Biochemist: This site asks a binder to satisfy exposed strand backbone and cover hydrophobic side chains while accommodating the charges on a neighbouring helix. It belongs to a PqqD family protein from an Actinomycetota bacterium, and the binder is an antibody Fv, numbered sequentially along each chain.

The target sequence is: MSGQADRYRRMPLVEWTVSNNAVQLSPPTGKAVDLVGSAAVVWAVLEEPRTLAAVTREAFDLDPALDEYQVRTILESLVAQRVVARDAADGAGDVAV

The starting Fv is: VH: QVQLVQSGAEVKKPGSSVKVSCKASGGTETISYVSWVRQAPGQGLEWMGWIFVGSDYSNYAQKFQGRVIITADESSNTAYMELNSLKSEDTAVYYCAKGDDSHIRIDIAALEAPFAIWGQGTMVTVSS VL: DIVLTQTPLSLPVSLGDQASISCRSSQSVLDSFGENALHWYLQKPGQSPKLLIYKASNRASGVPDRFSGSGSGTDFTLKISRVEAEDLGVYFCSQATNYLQITFGAGTKLELK

The two are predicted to dock like this:
Amino acid sequence: MSGQADRYRRMPLVEWTVSNNAVQLSPPTGKAVDLVGSAAVVWAVLEEPRTLAAVTREAFDLDPALDEYQVRTILESLVAQRVVARDAADGAGDVAV
Amino acid sequence: QVQLVQSGAEVKKPGSSVKVSCKASGGTETISYVSWVRQAPGQGLEWMGWIFVGSDYSNYAQKFQGRVIITADESSNTAYMELNSLKSEDTAVYYCAKGDDSHIRIDIAALEAPFAIWGQGTMVTVSS
Amino acid sequence: DIVLTQTPLSLPVSLGDQASISCRSSQSVLDSFGENALHWYLQKPGQSPKLLIYKASNRASGVPDRFSGSGSGTDFTLKISRVEAEDLGVYFCSQATNYLQITFGAGTKLELK
Repeated sequence: MSGQADRYRRMPLVEWTVSNNAVQLSPPTGKAVDLVGSAAVVWAVLEEPRTLAAVTREAFDLDPALDEYQVRTILESLVAQRVVARDAADGAGDVAV
Repeated sequence: QVQLVQSGAEVKKPGSSVKVSCKASGGTETISYVSWVRQAPGQGLEWMGWIFVGSDYSNYAQKFQGRVIITADESSNTAYMELNSLKSEDTAVYYCAKGDDSHIRIDIAALEAPFAIWGQGTMVTVSS
Repeated sequence: DIVLTQTPLSLPVSLGDQASISCRSSQSVLDSFGENALHWYLQKPGQSPKLLIYKASNRASGVPDRFSGSGSGTDFTLKISRVEAEDLGVYFCSQATNYLQITFGAGTKLELK
């Protein structure tokens, strides 16, 4: 269970494009990732690092169907794909793999 | 081709716990998420929960909430399922399973992908 | 919870027959891509389930073209145009929707008459 003060941020060097109503992420290593619908909204909100609560609030403003459970699930899938990092509130950064 | 290799069969007494492992091997893919599914003898399939390995974030079926703990060790490419307070009704084959990660699509839920890859199953027998 | 109802529960066939298996969902299984998150698996005796059809109609890699899936919304069908011995076993449908709760049908046993 992540802390509520943890911040999510886009990983560095992940390039992205918008096509066909989707966001395609191209990390420097790993697989391309297609984001559609609510996942694309969450990615857009992460233009700046944000806590889960802030991401949820901003994403809800753009897509009122989203709740915190759905936002967290999207964020954690993006972390698992190594296109988003979860940083501890005290400044611990992502470790490059 | 990625394979999921599970730990061996176990015989347990009621009230005890079991922890089954699931190790990904034989491919270039890093395990990103794993589901656990069980099948009682002569019965159908029952989803138990999943974990996003890289984020260590898990979600459980309501039936197992409070009794199941799903964890992972990304460095060893291994997921674990622990089921507590075992009853005779928990006698089943336990499978780990995941989607094919060759093209990754994310929207509300990453688990909309089908289970393309299954472990061999682990028989857990609960008897007094 | 989305309930998947398979019919029939047992389907006796002769080799070479056509076979048809139904899966009905209590709610729509459309995902955010507008595709049906309805999948079919075959479990042969003593083996793990194996993916046959994903997203209602797409054959998984290595699955023969005698297998086909169809349907949308709540009614889905798996067809085998010409049953072979290796097709015998139990067929399960499954769904995964926006609530991250995965369910399976009870299974349909395809067996020789």

How do they meet?

Structural biologist: Heavy-chain CDR-H3 pairs with the target backbone at D34 and V36, while CDR-H2 lies against the helix bearing target T73, E76 and S77. The light chain reaches target V36 and Y69. All structures and outcomes here are computed, so experiments might show different effects on binding.

Biochemist: What happens in the first step, heavy-chain F52W + Y57V + light-chain L100Y?

Structural biologist: The modelled interface deteriorates sharply. Originally, heavy-chain F52 rests against target E76, S77 and A80, heavy-chain Y57 against R72, T73 and E76, and light-chain L100 against Y69. The variant has no reliable placement, so I cannot tell which change in shape matters.

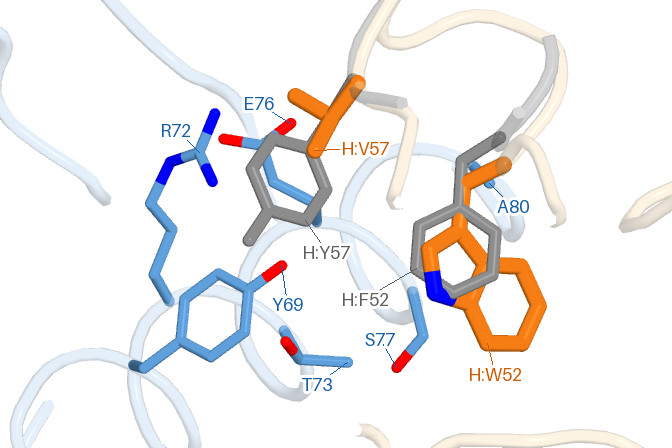
Heavy-chain F52W + Y57V beside target Y69, R72, T73, E76, S77 and A80, with old side chains gray, new ones orange and target residues blue. Dashes in these pictures mark polar contacts in a single prediction; the text goes by what most predictions agree on, which may be fewer bonds.

Biochemist: And heavy-chain E29F + S55Q + light-chain F33L?

Structural biologist: That is predicted to be severely damaging. In the parent sequence, heavy-chain E29 forms a salt bridge with target K31, heavy-chain S55 hydrogen-bonds to target E76 and R86, and light-chain F33 covers target V36. Losing the charge or lengthening the serine could be responsible, but the new contacts are uncertain.

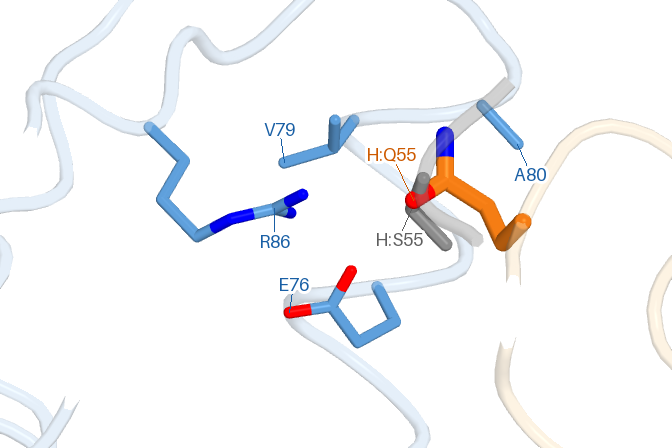
Heavy-chain S55Q beside target E76, V79, A80 and R86.

Biochemist: What about heavy-chain F52I + light-chain F33D + L100R?

Structural biologist: Predicted affinity increases, and this becomes the parent sequence. Heavy-chain I52 keeps target E76 and S77 but releases A80. Light-chain D33 leaves target V36, while light-chain R100 still lies against Y69. Elsewhere, heavy-chain I106 reaches target L78 and light-chain Y99 gains a backbone hydrogen bond to Y69. The loops may settle better, though no single replacement can take the credit.

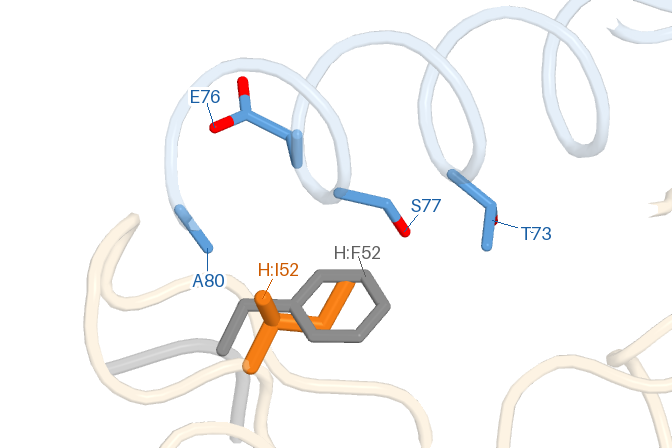
Heavy-chain F52I beside target T73, E76, S77 and A80.

Biochemist: How does heavy-chain Y57F + D107G + A110E fare?

Structural biologist: It is predicted to be advantageous, and all three carry forward. Without its hydroxyl, the ring at 57 keeps its helix contacts and adds target Y69. Heavy-chain G107 only grazes target V36 and A39, where aspartate leaned on V36, perhaps sparing a charge an unfavourable hydrophobic setting. Position 110 makes no persistent contact either way.

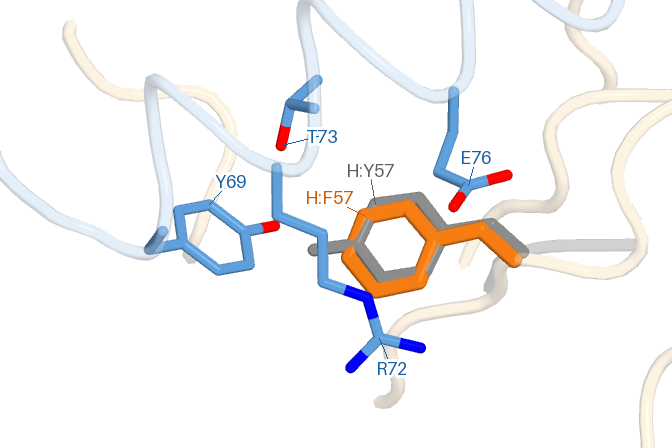
Heavy-chain Y57F beside target Y69, R72, T73 and E76.

Biochemist: What follows from heavy-chain G54S + I106E + L111F?

Structural biologist: It is predicted to destabilize the complex greatly. Heavy-chain I106 normally nestles among target V33, L35, A39, S77 and L78, mostly nonpolar surroundings where burying a carboxylate is probably costly. However, heavy-chain G54 also bonds through its backbone to target R82, and heavy-chain L111 touches T73. No dependable pose emerges to separate these effects.

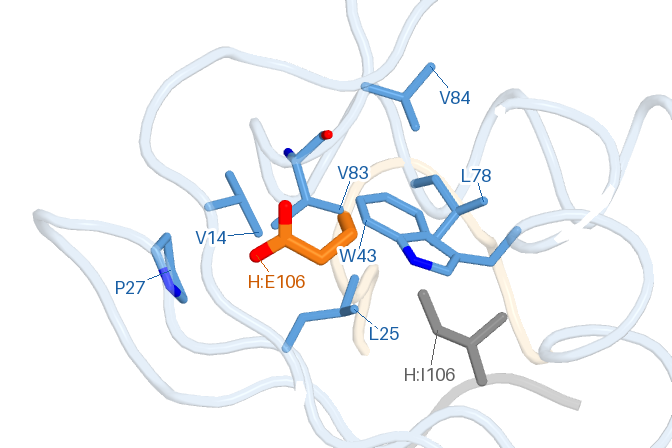
Heavy-chain I106E, overlaid on the parent pose, with target V14, L25, P27, W43, L78, V83 and V84.

Biochemist: And heavy-chain I106S + G107R + L111T?

Structural biologist: Predicted affinity decreases. The pose shifts, moving the backbone pairing of position 106 from target D34 and V36 to A32 and D34. Serine hydrogen-bonds to target Q81 but keeps only V33 of isoleucine's packing partners. Heavy-chain R107 leans on target V36, and heavy-chain T111 loses T73. The isoleucine may help hold the loop in register.

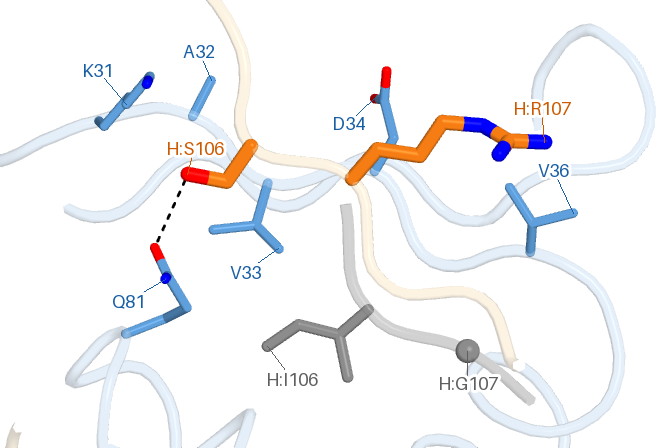
Heavy-chain I106S + G107R with target K31, A32, V33, D34, V36 and Q81, the old binder overlaid on the new pose.

Biochemist: What does heavy-chain E29F + F57Y + G107L do?

Structural biologist: It is expected to hurt. Position 29 loses its faint contact with target K31, and tyrosine at 57 gives up target Y69. Leucine at 107 covers target V36, but neighbouring heavy-chain I108 leaves Q70. Glycine's flexibility may be worth more there than added packing.

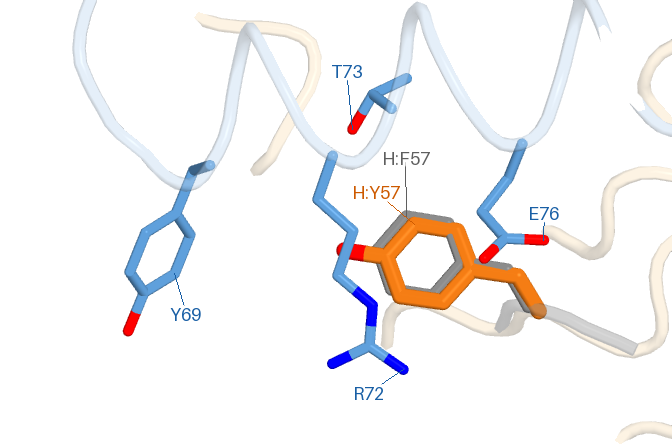
Heavy-chain F57Y beside target Y69, R72, T73 and E76.

Biochemist: How about heavy-chain S55F + R105F + light-chain Y99L?

Structural biologist: The modelled interface deteriorates badly, leaving no trustworthy pose. Heavy-chain S55 sits against target E76, where a ring may not fit, and heavy-chain R105 skims D34 and V36. Light-chain Y99 spreads across target Y69, Q70 and T73, a surface leucine might cover less well.

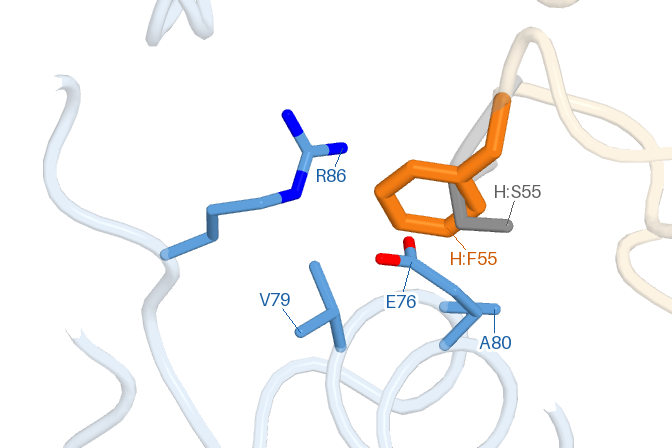
Heavy-chain S55F beside target E76, V79, A80 and R86.

Biochemist: What comes of heavy-chain I52H + R105H + I106T?

Structural biologist: Predicted affinity decreases steeply. Polar groups replace the isoleucines that lay against target E76 and the patch around L35 and L78, and the lightly engaged arginine goes too. Threonine keeps isoleucine's branching but offers less hydrocarbon, a plausible cost, although the variant cannot be placed reliably.

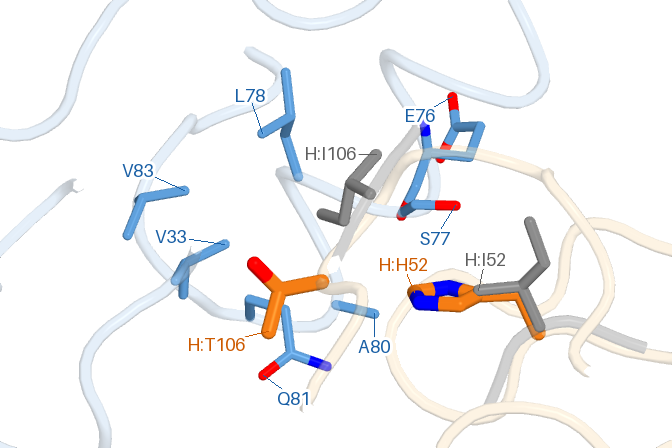
Heavy-chain I106T + I52H, overlaid on the parent pose, with target V33, E76, S77, L78, A80, Q81 and V83.

Biochemist: And heavy-chain F57G + R105H + light-chain R100Y?

Structural biologist: This step is predicted to be very damaging. Glycine merely brushes target R72 and E76, where phenylalanine covered the helix. Light-chain Y100 keeps target Y69 but loses arginine's salt bridge to D67. Heavy-chain H105 settles against target D34 and heavy-chain S55 gains hydrogen bonds to E76, apparently without compensating.

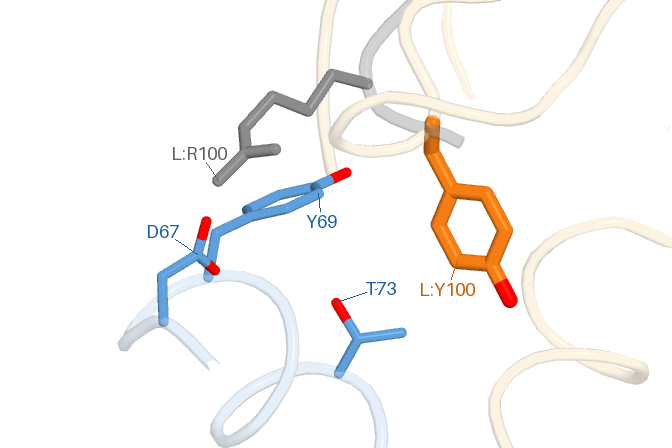
Light-chain R100Y beside target D67, Y69 and T73.

Biochemist: What happens with heavy-chain V53S + S55D + I106E?

Structural biologist: It is expected to hurt greatly, and no credible arrangement emerges. The valine only grazed target A80. In the parent pose, aspartate at 55 would face target E76 and glutamate at 106 would enter the hydrophobic patch, so repulsion and charge burial are reasonable suspects.

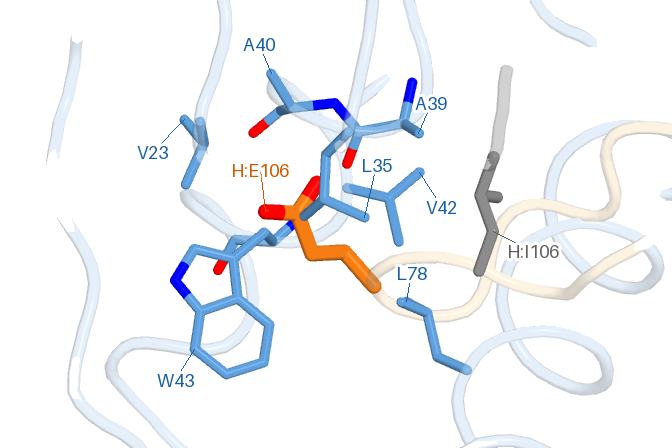
Heavy-chain I106E, overlaid on the parent pose, with target V23, L35, A39, A40, V42, W43 and L78.

Biochemist: How does heavy-chain S32R + I106A + light-chain Y99V compare?

Structural biologist: The modelled interface deteriorates. Alanine keeps backbone pairing with target D34 but loses the V36 pairing and isoleucine's packing. Light-chain V99 loses the hydrogen bond to target Y69 and scarcely reaches the helix, while position 32 stays marginal near target Q81. New contacts from heavy-chain G107 to target S77 and heavy-chain I108 to I74 seem insufficient.

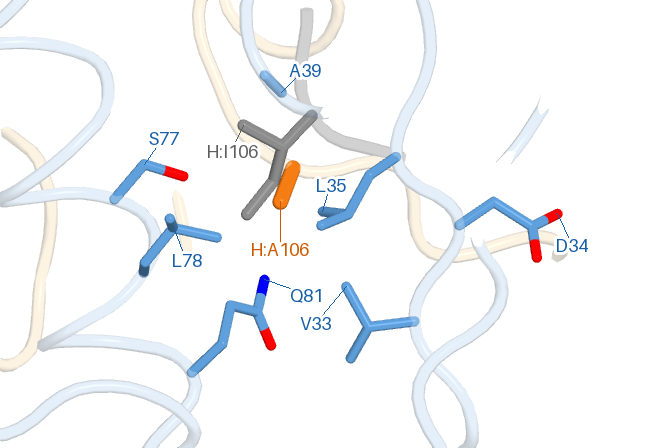
Heavy-chain I106A beside target V33, D34, L35, A39, S77, L78 and Q81.

Biochemist: What about heavy-chain S32A + F57L + A109S?

Structural biologist: It is expected to help, and becomes the parent sequence. Leucine retains target R72, T73 and E76 but loses Y69. Position 32 gives up its slight contact with target Q81, and 109 has no lasting partner before or after. Other contacts disappear too, so the contacts do not explain the gain.

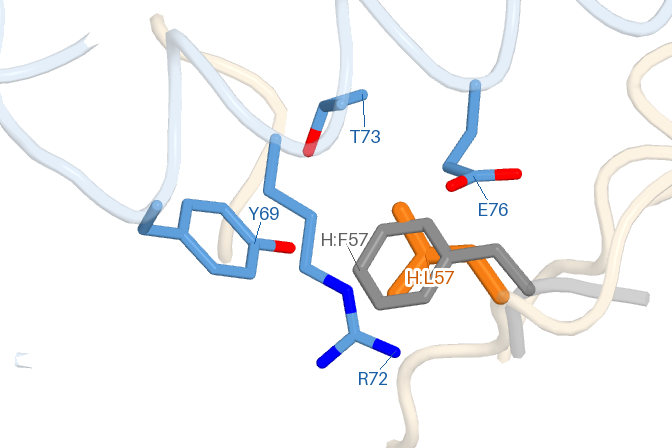
Heavy-chain F57L beside target Y69, R72, T73 and E76.

Biochemist: And heavy-chain T30S + Y33R + L57F + light-chain Y99F?

Structural biologist: This is predicted to stabilize the complex, and all four carry forward. Light-chain F99 keeps its backbone bond to target Y69 and adds Q70, suggesting the hydroxyl is dispensable. Heavy-chain F57 has leucine's partners, heavy-chain S30 still skims target Q81, and heavy-chain R33 loses tyrosine's bond to S77. Meanwhile, heavy-chain S55 regains target V79 and the E76 backbone, and heavy-chain I106 regains A39, so the benefit may be distributed.

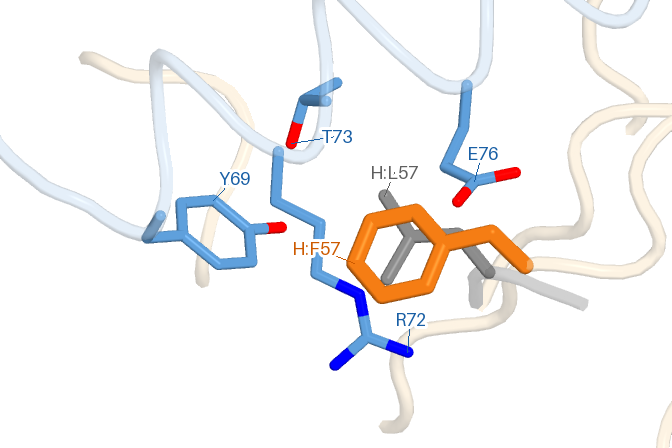
Heavy-chain L57F beside target Y69, R72, T73 and E76.

Biochemist: What does heavy-chain I52M + F57L + R105H do?

Structural biologist: Predicted affinity decreases sharply. Positions 52 and 57 keep their helix partners, and histidine rests on target D34 where arginine skimmed D34 and V36. Heavy-chain S55 loses target V79 and its bond to the E76 backbone, but these changes hardly explain so large a decline.

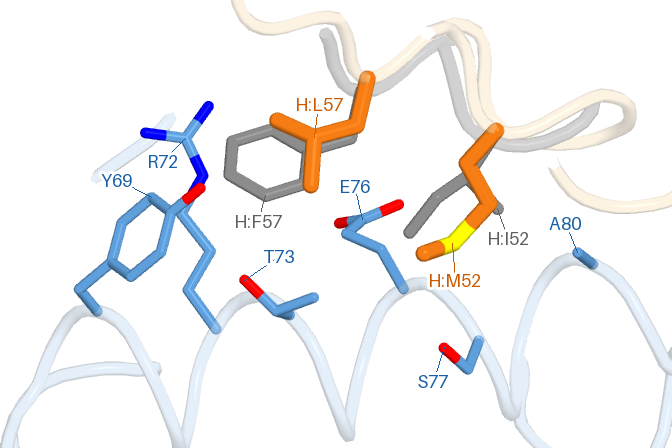
Heavy-chain F57L + I52M beside target Y69, R72, T73, E76, S77 and A80.

Biochemist: Which design is best overall?

Structural biologist: The one from step fourteen, whose modelled interface is confident and greatly improved over the start. It carries heavy-chain T30S + S32A + Y33R + F52I + Y57F + D107G + A109S + A110E and light-chain F33D + Y99F + L100R.

Its sequence is: VH: QVQLVQSGAEVKKPGSSVKVSCKASGGTESIARVSWVRQAPGQGLEWMGWIIVGSDFSNYAQKFQGRVIITADESSNTAYMELNSLKSEDTAVYYCAKGDDSHIRIGISELEAPFAIWGQGTMVTVSS VL: DIVLTQTPLSLPVSLGDQASISCRSSQSVLDSDGENALHWYLQKPGQSPKLLIYKASNRASGVPDRFSGSGSGTDFTLKISRVEAEDLGVYFCSQATNFRQITFGAGTKLELK

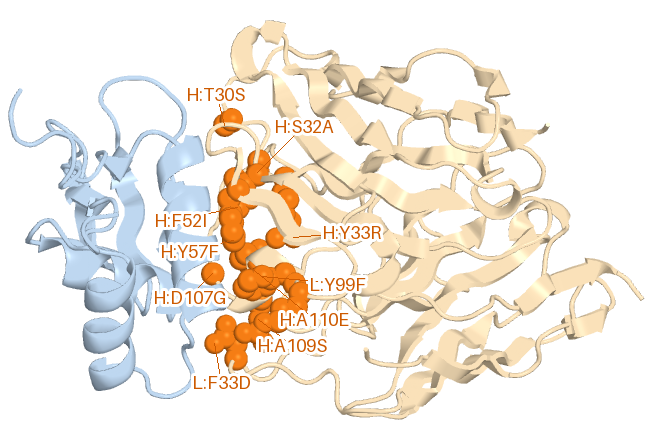
The final complex, with the target pale blue, the binder pale orange and side chains differing from the start as orange spheres.

Biochemist: So what does this target want from a binder?

Structural biologist: Replacements always come in groups, so individual preferences are inferences. At the strand, the predictions favor heavy-chain I104 and I106 pairing with the target backbone, with I106 filling the hydrophobic patch and glycine following at 107. Along the helix, they favor hydrophobic heavy-chain W50, I52 and F57, with leucine workable at 57 in one context, and a small hydrogen-bonding serine at 55. In the light chain, they favor an aromatic ring at 99 against target Y69, Q70 and T73, and arginine at 100 beside target D67.

They disfavor combinations that shrink light-chain 99 or, in the heavy chain, make 106 small, polar or charged, make 55 bulky or acidic, cut 57 down to valine or glycine, or replace R105 with histidine or phenylalanine, even though that arginine makes little contact.